Editing a minibinder against Parasutterella octanoyltransferase

The target is octanoyltransferase from Parasutterella: MKIRHLGLQPYQSVFEKMLHFTRQRNSETEDEIWFCEHAPTYTVGTTCPLLSSDLKNIPIVKTDRGGKITYHGPGQIVCYPLVNLRNRKLYPKAYLSIIQQMLLEFCCSYGVDASLVEGAPGIYLPLLGGFGQFANLAKVASIGLKITNDCTYHGFAININADLSPFKDIDPCGYQGLRAVNLSHYAPLITIDEAEEKLTEKIEEYFA

The starting binder is: QLLSDDEIIEEVKDFLVENKGWDEDIDVSIDEDTGSISFDGILESDNGSSAWISLDNLYNIEGLTIEEILEVVDSL

Co-folded model of the target and the binder:
């Protein structure tokens, strides 16, 4: 397994590179894990109607990942596991469980009680306020996957110390009261480099 | 006689929801050019959580019986 730390990248170029890698790989191709941050970008999944205009000068990119609209920007770690599930004898459910368990453990390593919400994908942390099913909870990580010919791409994003205001401008379709939060709210000294190093160690532990 | 694409989609959707942990709002489609089948929706993990997943099977299902199609789908 090869791990790449790409730094701050435009979304479109990394998306195109993931597509190329996935289309060109075969059963002998080594799995890769890519870590990056993106310049401010909204992305929409396959089932979301595309808006005709940008949102407050932030570009909107149509993608083939699962899910609806989300936001990427500096201070959010994005991880793209490019894994051949057949070679690892993993079904999609098992792969999802691994990613979620890894993210739960990662958050817990900062002393934060991370949780899951039935029917609402993502990783949630305690945050006073809010309403409905998200009362006293906020989303720290989003998971949106694509699996083509048993090979994964796209992945997950976790908020470390990002500007979260762009999340307020997107409609959380069916998820009223959903708020975003940074891990830095609970661990004020956290840095992207430290968080990425810890995530690297965790993903090596699960995907060795 | 072979099933129509709409009949295949409904049978596959019922199978995925009942057996593989997909949510009832799963979108199942067949690519008319390649004959491949795709799933888009929320998948529940073994620990009770869920995530948005888009899954493409590049196997051409054209000319397969529903039993053969469900066998391919079950392997995913």
């Amino acid at each position: 397994m090869k791990i790449r730390h790409l730094g701050l990248q435009p979304y479109q170029s990394v998306f195109e590179k993931m597509l190329h890698f996935t289309r060109q790989r075969n059963s002998e191709t080594e799995d890769e894990i890519w870590f990056c941050e993106h310049a401010p970008t909204y992305t929409v999944g396959t089932t979301c109607p595309l808006l005709s205009s940008d949102l407050k000068n932030i570009p909107i990119v149509k993608t083939d990942r699962g899910g609806k609209i989300t936001y990427h920007g500096p201070g959010q770690i994005v991880c793209y596991p490019l894994v051949n599930l057949r070679n690892r004898k993993l079904y999609p459910k098992a792969y999802l469980s691994i990613i979620q368990q890894m993210l739960l453990e990662f958050c817990c390593s900062y002393g934060v009680d991370a949780s899951l919400v039935e029917g609402a994908p993502g990783i949630y942390l305690p945050l006073l306020g809010g309403f409905g099913q998200f009362a006293n909870l906020a989303k720290v990580a989003s998971i949106g996957l694509k699996i083509t010919n048993d090979c994964t791409y796209h992945g997950f994003a976790i908020n470390i110390n990002a500007d979260l205001s762009p999340f307020k401008d997107i409609d959380p379709c069916g998820y009223q009261g959903l708020r975003a939060v940074n891990l830095s709210h609970y661990a004020p000294l956290i840095t992207i480099d430290e968080a990425e190093e810890k995530l690297t160690e965790k993903i090596e532990e699960y995907f060795a | 006689q072979l099933l129509s694409d709409d009949e295949i989609i409904e049978e596959v959707k019922d199978f995925l929801v009942e057996n593989k942990g997909w949510d009832e709002d799963i979108d199942v489609s067949i690519d008319e050019d390649t004959g491949s089948i795709s799933f888009d929706g929320i998948l529940e993990s073994d620990n009770g959580s869920s995530a948005w997943i888009s899954l493409d099977n590049l196997y051409n299902i054209e000319g397969l019986t529903i039993e053969e199609i469900l066998e391919v789908v079950d392997s995913l």

All structures and effects on binding here are a model's predictions, not measured results.

1. Is predicted binding tighter, looser or the same with S45→L + S50→G + V72→I? Result: Tighter, and this candidate becomes the reference, the design that further edits build on. In the binder's second strand, L45 gives up serine's hydrogen bond to target Q100 and lies against target K93 as well as L96 and S97. G50, in the third strand, loses a backbone hydrogen bond to Q100, and helical I72 makes no lasting contact. Leucine's nonpolar surface may help, though no edit is isolated.

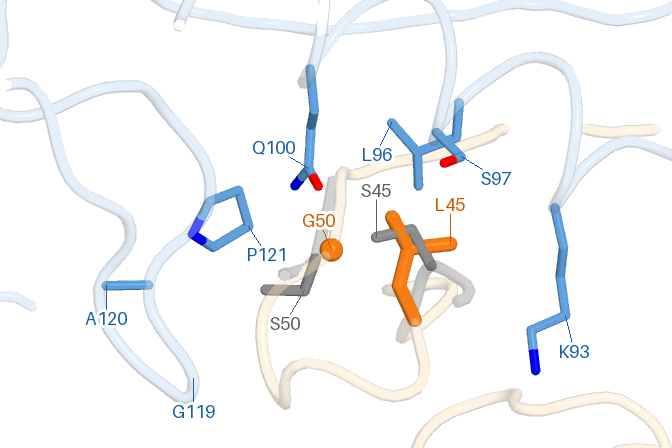
S45→L and S50→G near target K93, L96, S97 and Q100, with old side chains gray, new ones orange and target residues blue. Dashes in these pictures mark polar contacts in a single prediction; a bond that most other predictions lack is treated as absent in the text.

2. How does L45→D + G50→S + S54→L alter recognition of the target? Result: Predicted recognition worsens. Binder D45 hydrogen-bonds to target S97 but leaves L96, a nonpolar neighbour that probably suits a charge poorly. Binder S50 regains its backbone bond to target Q100, while L54 reaches target T46 but loses serine's hydrogen bond to K146. Any of the three could contribute.

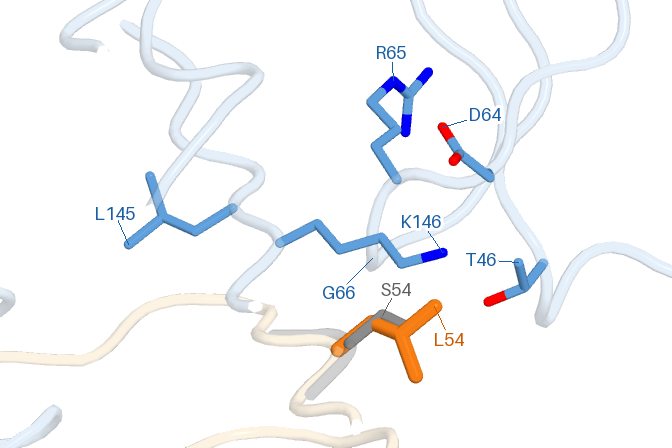
S54→L beside target T46, L145 and K146.

3. Which way does affinity move with I53→V + L58→Q? Result: Sharply upward in the prediction, giving a new reference. Both third-strand positions keep their partners: target L145 and I147 for V53, and target N149 for Q58. Binder L43 gains contact with target L96, perhaps because the smaller valine lets it settle closer, but the contacts hardly explain so large a gain.

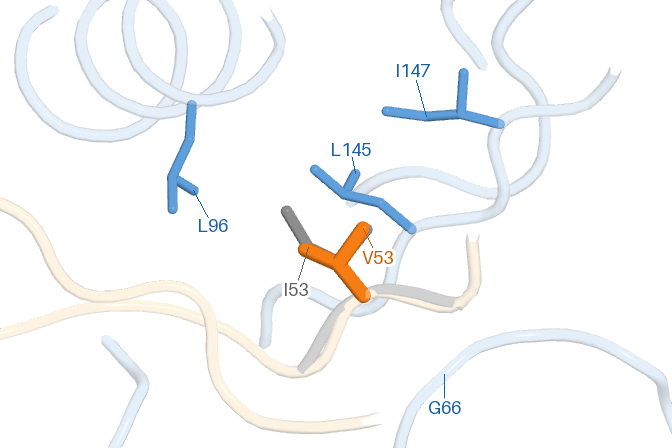
I53→V among target L96, L145 and I147.

4. Is binding preserved with W22→M + N57→F? Result: No, predicted binding is greatly reduced. Binder loop position 22 has no stable target contact before or after, and F57 loses asparagine's faint touch on target N149. Binder V53 also parts from target I147. The tryptophan might support the binder's own fold, but the cause is unclear.

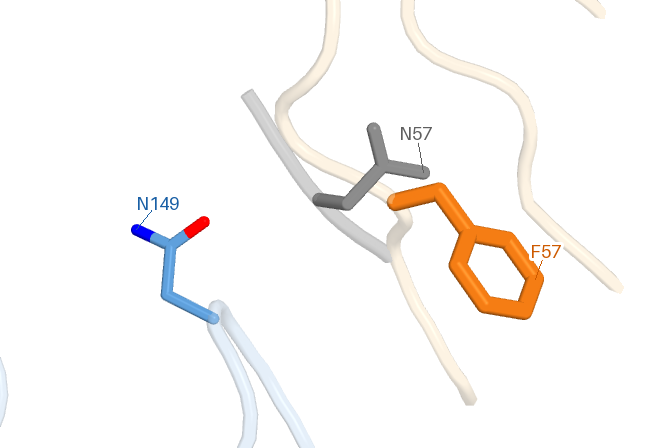
N57→F near target N149.

5. Will the I26→V + E44→R + Y59→E candidate bind worse? Result: No, it is expected to bind about equally, and the reference stays. Binder position 26 lies off the interface, position 44 only grazes target K93 with either charge, and E59 drops a marginal contact with target R86. Such peripheral positions presumably have little to lose.

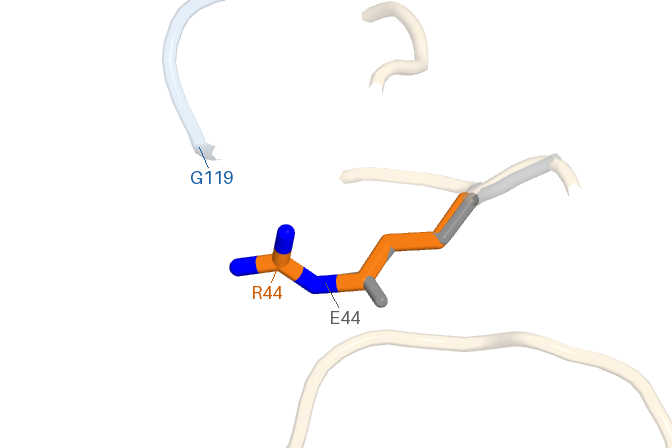
E44→R near target G119.

6. Should N57→F + S75→Q + L76→I leave binding intact or change it? Result: Predicted binding stays intact, and the edits are not kept. The binder's last two residues still only brush target Y91, as F57 does target N149. Since N57→F is tolerated here, W22→M is the likelier cause of candidate 4's loss.

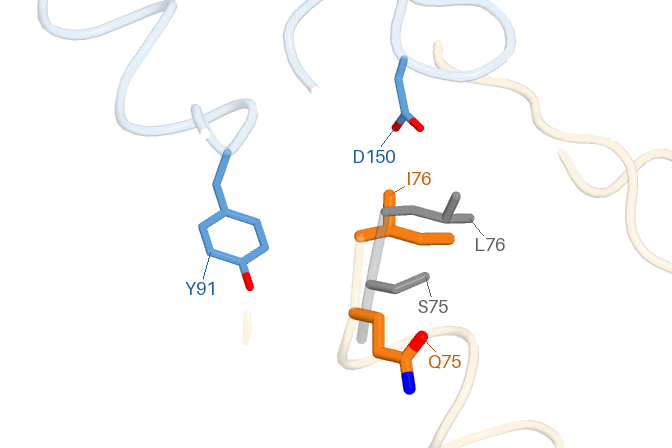
L76→I and S75→Q near target Y91 and D150.

7. What is the verdict on G35→L + Q58→A: tighter, looser or the same? Result: Tighter, as modelled, and this becomes the reference. Binder A58 no longer rests against target N149 but keeps its backbone bond there, and L35 has no regular target partner. Elsewhere, binder W22 now meets target P92, and the G21 and E44 backbones bond to target K93, which loses its salt bridge to binder D46. The binder appears to reseat itself, and either edit could be responsible.

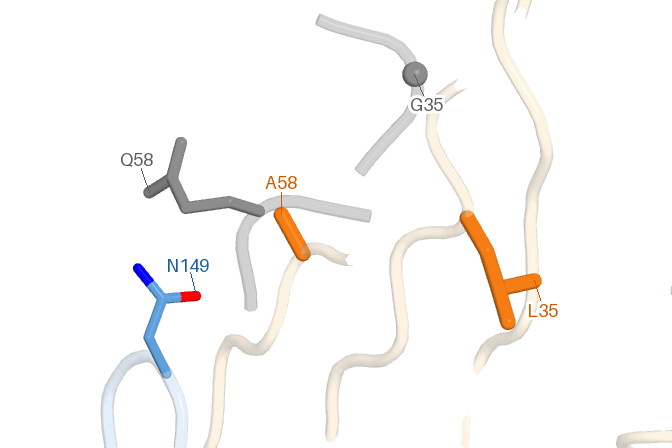
Q58→A and G35→L, with target N149.

8. What happens to recognition with G50→M + L55→F + S75→I? Result: It is predicted to worsen greatly. Binder M50 puts a long side chain against target G119 and P121, where glycine had none, and L43 loses target P92 and L96. Binder F55 keeps leucine's contact with target I147, but I75 forfeits serine's hydrogen bonds to target R86 and D150. Crowding and lost polar bonds are both plausible causes.

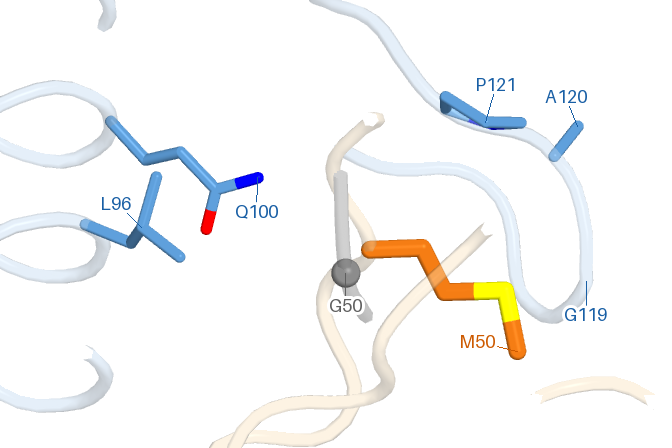
G50→M among target Q100, G119 and P121.

9. In which direction does W22→D + S54→H + N57→A move affinity? Result: Computed affinity falls steeply. Binder D22 loses the ring that lay on target P92, and A57 loses asparagine's hydrogen bonds to target N149 and D150. Binder H54 reaches target T46 and the D64 backbone, yet the added contacts do not rescue the candidate. The loss fits a role for W22 without proving it.

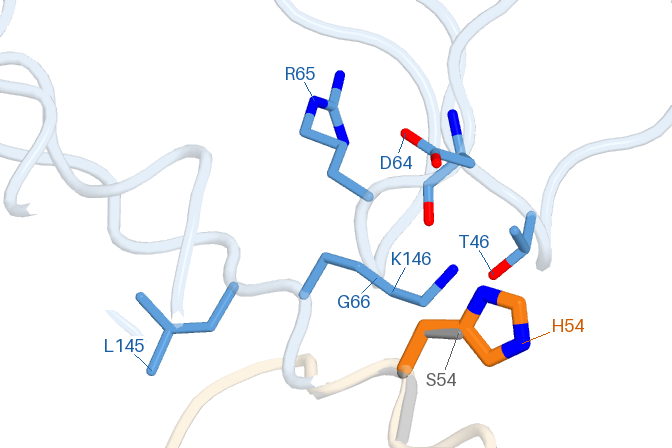
S54→H beside target T46, D64 and K146.

10. Does the E44→Y + I72→A candidate preserve binding? Result: Yes, essentially, by prediction, and the reference is unchanged. Binder positions 44 and 72 bond to target K93 and R86 respectively through their backbones, which probably explains the tolerance. Removing the binder's negative charge near target E118 brings no evident benefit.

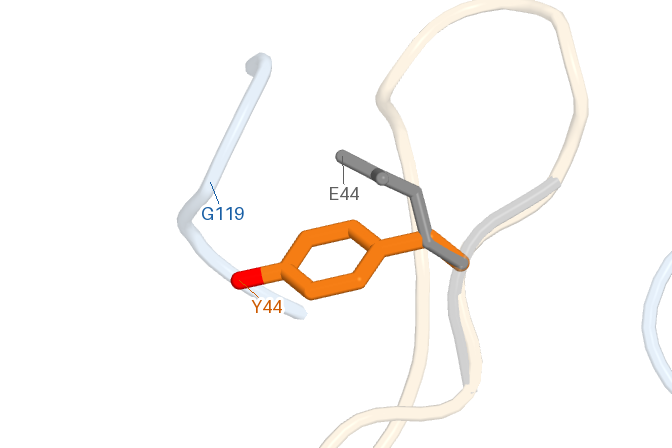
E44→Y near target G119.

11. Is the D40→E + G50→S + I72→V candidate going to bind worse? Result: Yes, far worse in the prediction. The longer binder E40 touches target G66 instead of hydrogen-bonding to T46. Binder S50 bonds to target Q100 through its backbone, while V72 loses target R86 and W22 loses target P92. Since position 72 tolerated alanine, suspicion falls more on positions 40 and 50.

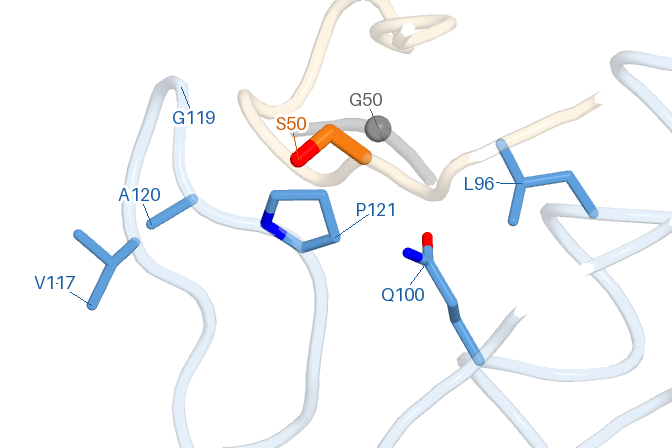
G50→S among target L96, Q100 and P121.

12. Would N47→Y + S54→D change binding or leave it intact? Result: Modelled binding changes for the worse. Binder D54 gains a hydrogen bond to target T46 and a salt bridge to K146, but binder D56 loses its own bridge to that lysine, so the two acids may compete. In the binder's loop, Y47 loses a slight touch on target L116 and could also contribute.

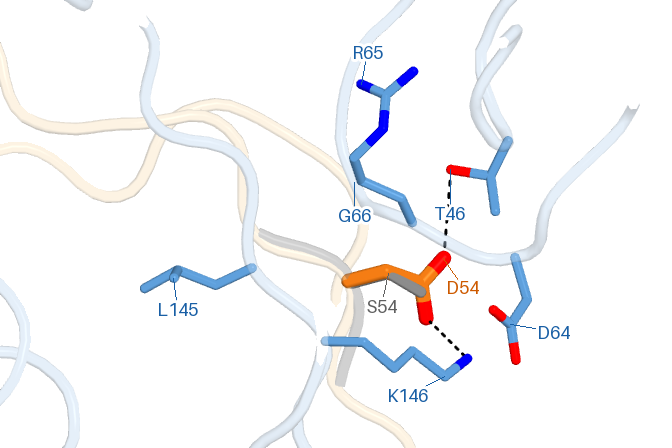
S54→D beside target T46 and K146.

13. Does I42→L + I72→L give tighter, looser or the same binding? Result: About the same, as computed, so the reference stands. Binder L42 covers target P121 as isoleucine did, and L72 retains the backbone bond to target R86. Either nonpolar shape seems to serve.

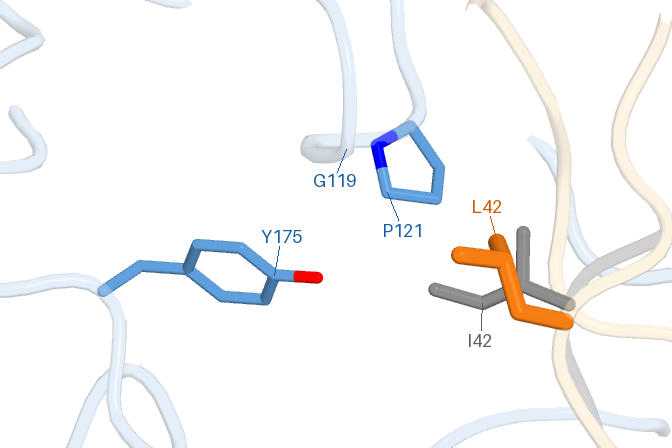
I42→L near target G119, P121 and Y175.

14. How is recognition affected by N47→L + Y59→L? Result: Predicted recognition is much poorer. Neither leucine holds a target contact, and binder Y59's hydrogen bond and ring contact with target D150 disappear. That bond also vanishes harmlessly in candidates 10 and 13, so the ring contact, or the polar asparagine at binder position 47, may matter more.

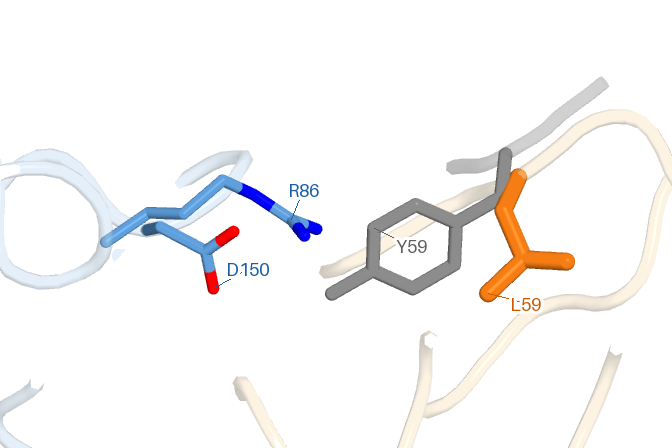
Y59→L near target R86 and D150.

15. Where does affinity go with D40→L + S49→I? Result: Downward, according to the model. Binder L40 lies against target T46 and T47, and binder I49 against target L116 and E118, but the original side chains' hydrogen bonds to target T46 and Q100 are gone. Nonpolar contact seems a poor substitute at one or both of these polar sites.

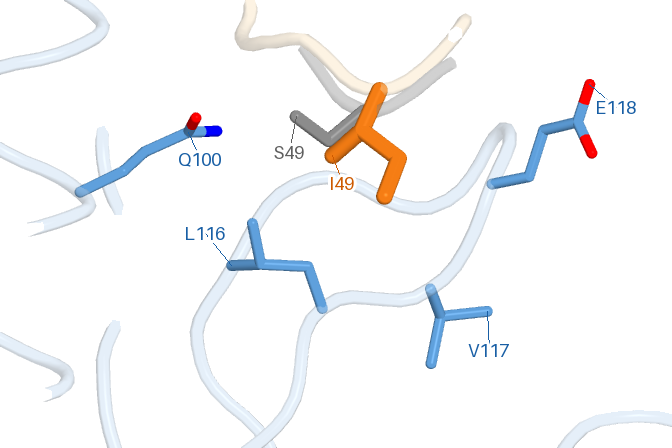
S49→I beside target Q100, L116 and E118.

16. Is binding maintained with L45→N + G48→N + N57→Y? Result: No, a large drop is predicted. Binder N45 hydrogen-bonds to target S97 and Q100 but no longer lies along K93, and binder L43 loses target L96. Binder N48 meets target E118, and Y57 spreads over target I147, N149 and D150. As in candidate 2, a polar residue at position 45 accompanies a loss, though the bulky tyrosine may share the blame.

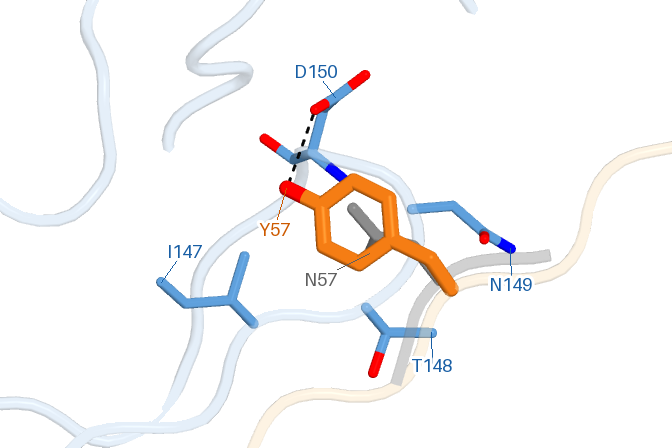
N57→Y beside target I147, N149 and D150.

17. Will D56→I + A58→Y make binding worse? Result: No, expected binding is about equal, and the reference remains. Binder I56 exchanges the salt bridge with target K146 for contact with T148, while the edited positions keep their backbone bonds to target I147 and N149. Backbone pairing appears to matter more here than side-chain identity.

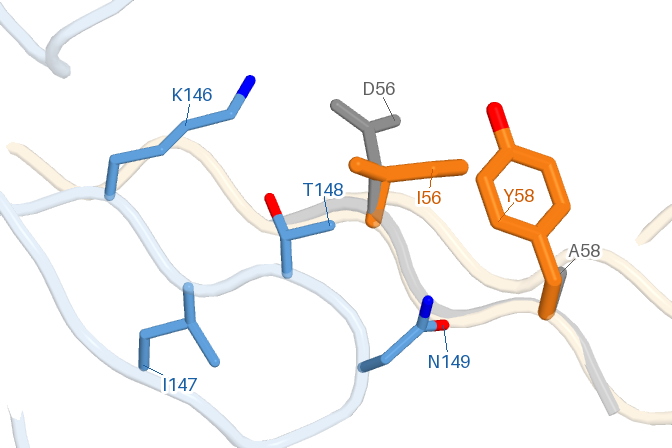
D56→I and A58→Y along target K146, I147, T148 and N149.

18. Should G48→N + S54→A be expected to change binding or leave it intact? Result: It stays intact in the model, and the edits are not adopted. Binder A54 loses the hydroxyl's bond to target K146 but still pairs with the L145 and I147 backbones, suggesting that small size is enough. Binder N48 again touches target E118, and its tolerance here points to the other two edits in candidate 16.

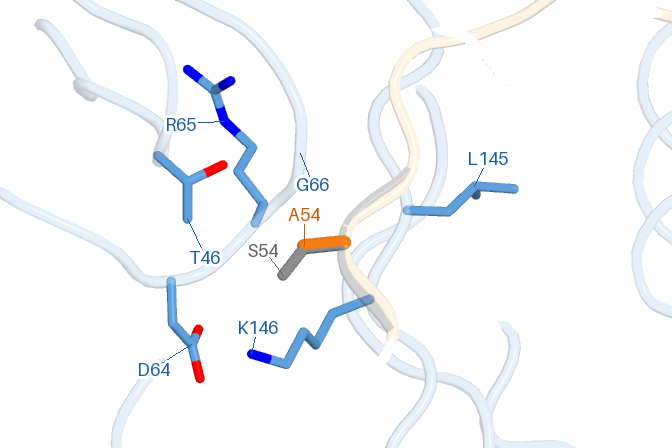
S54→A beside target T46, L145 and K146.

The best design overall is candidate 7, predicted to bind far better than the start, with a confidently modelled interface. It carries G35→L + S45→L + S50→G + I53→V + L58→A + V72→I.

Its sequence is: QLLSDDEIIEEVKDFLVENKGWDEDIDVSIDEDTLSISFDGILELDNGSGAWVSLDNAYNIEGLTIEEILEIVDSL

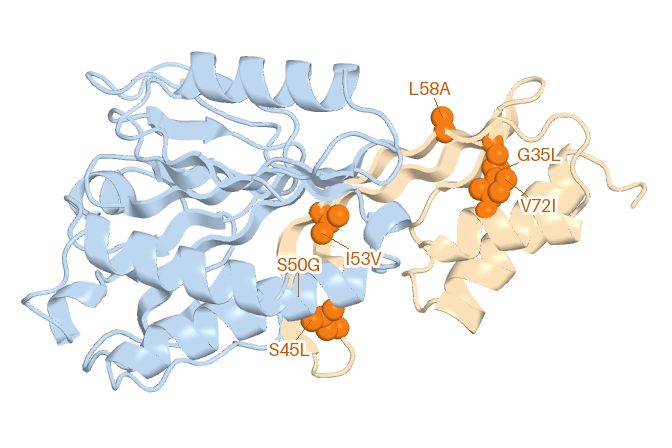
The whole final complex, with the target pale blue, the binder pale orange and side chains that differ from the start as orange spheres.

What does this target want from a binder? The predictions favor a strand, binder positions 52 to 56, whose backbone pairs with target L145, I147 and N149. Nonpolar side chains surround it: binder W52 on target G66 to K68, binder V53 and L55 on target L145 and I147, binder L43, L45 and A51 around target L96, and isoleucine or leucine at 42 on target P121. They also favor glycine at binder position 50, serine or alanine at 54, and tryptophan at 22. At the edges, the best design has polar partners: binder D40 for target T46, S49 for target Q100, and N57, Y59 and S75 for target D150.

Because the edits come in groups, the cautions are inferences. The predictions disfavor polar residues at binder position 45, added side chains at 50, bulk or acid at 54, and replacing W22, D40 or N47. Binder positions 44, 56 and 72, which bond through their backbones, tolerate more variety, and an extra hydrogen bond or salt bridge does not by itself ensure better predicted binding.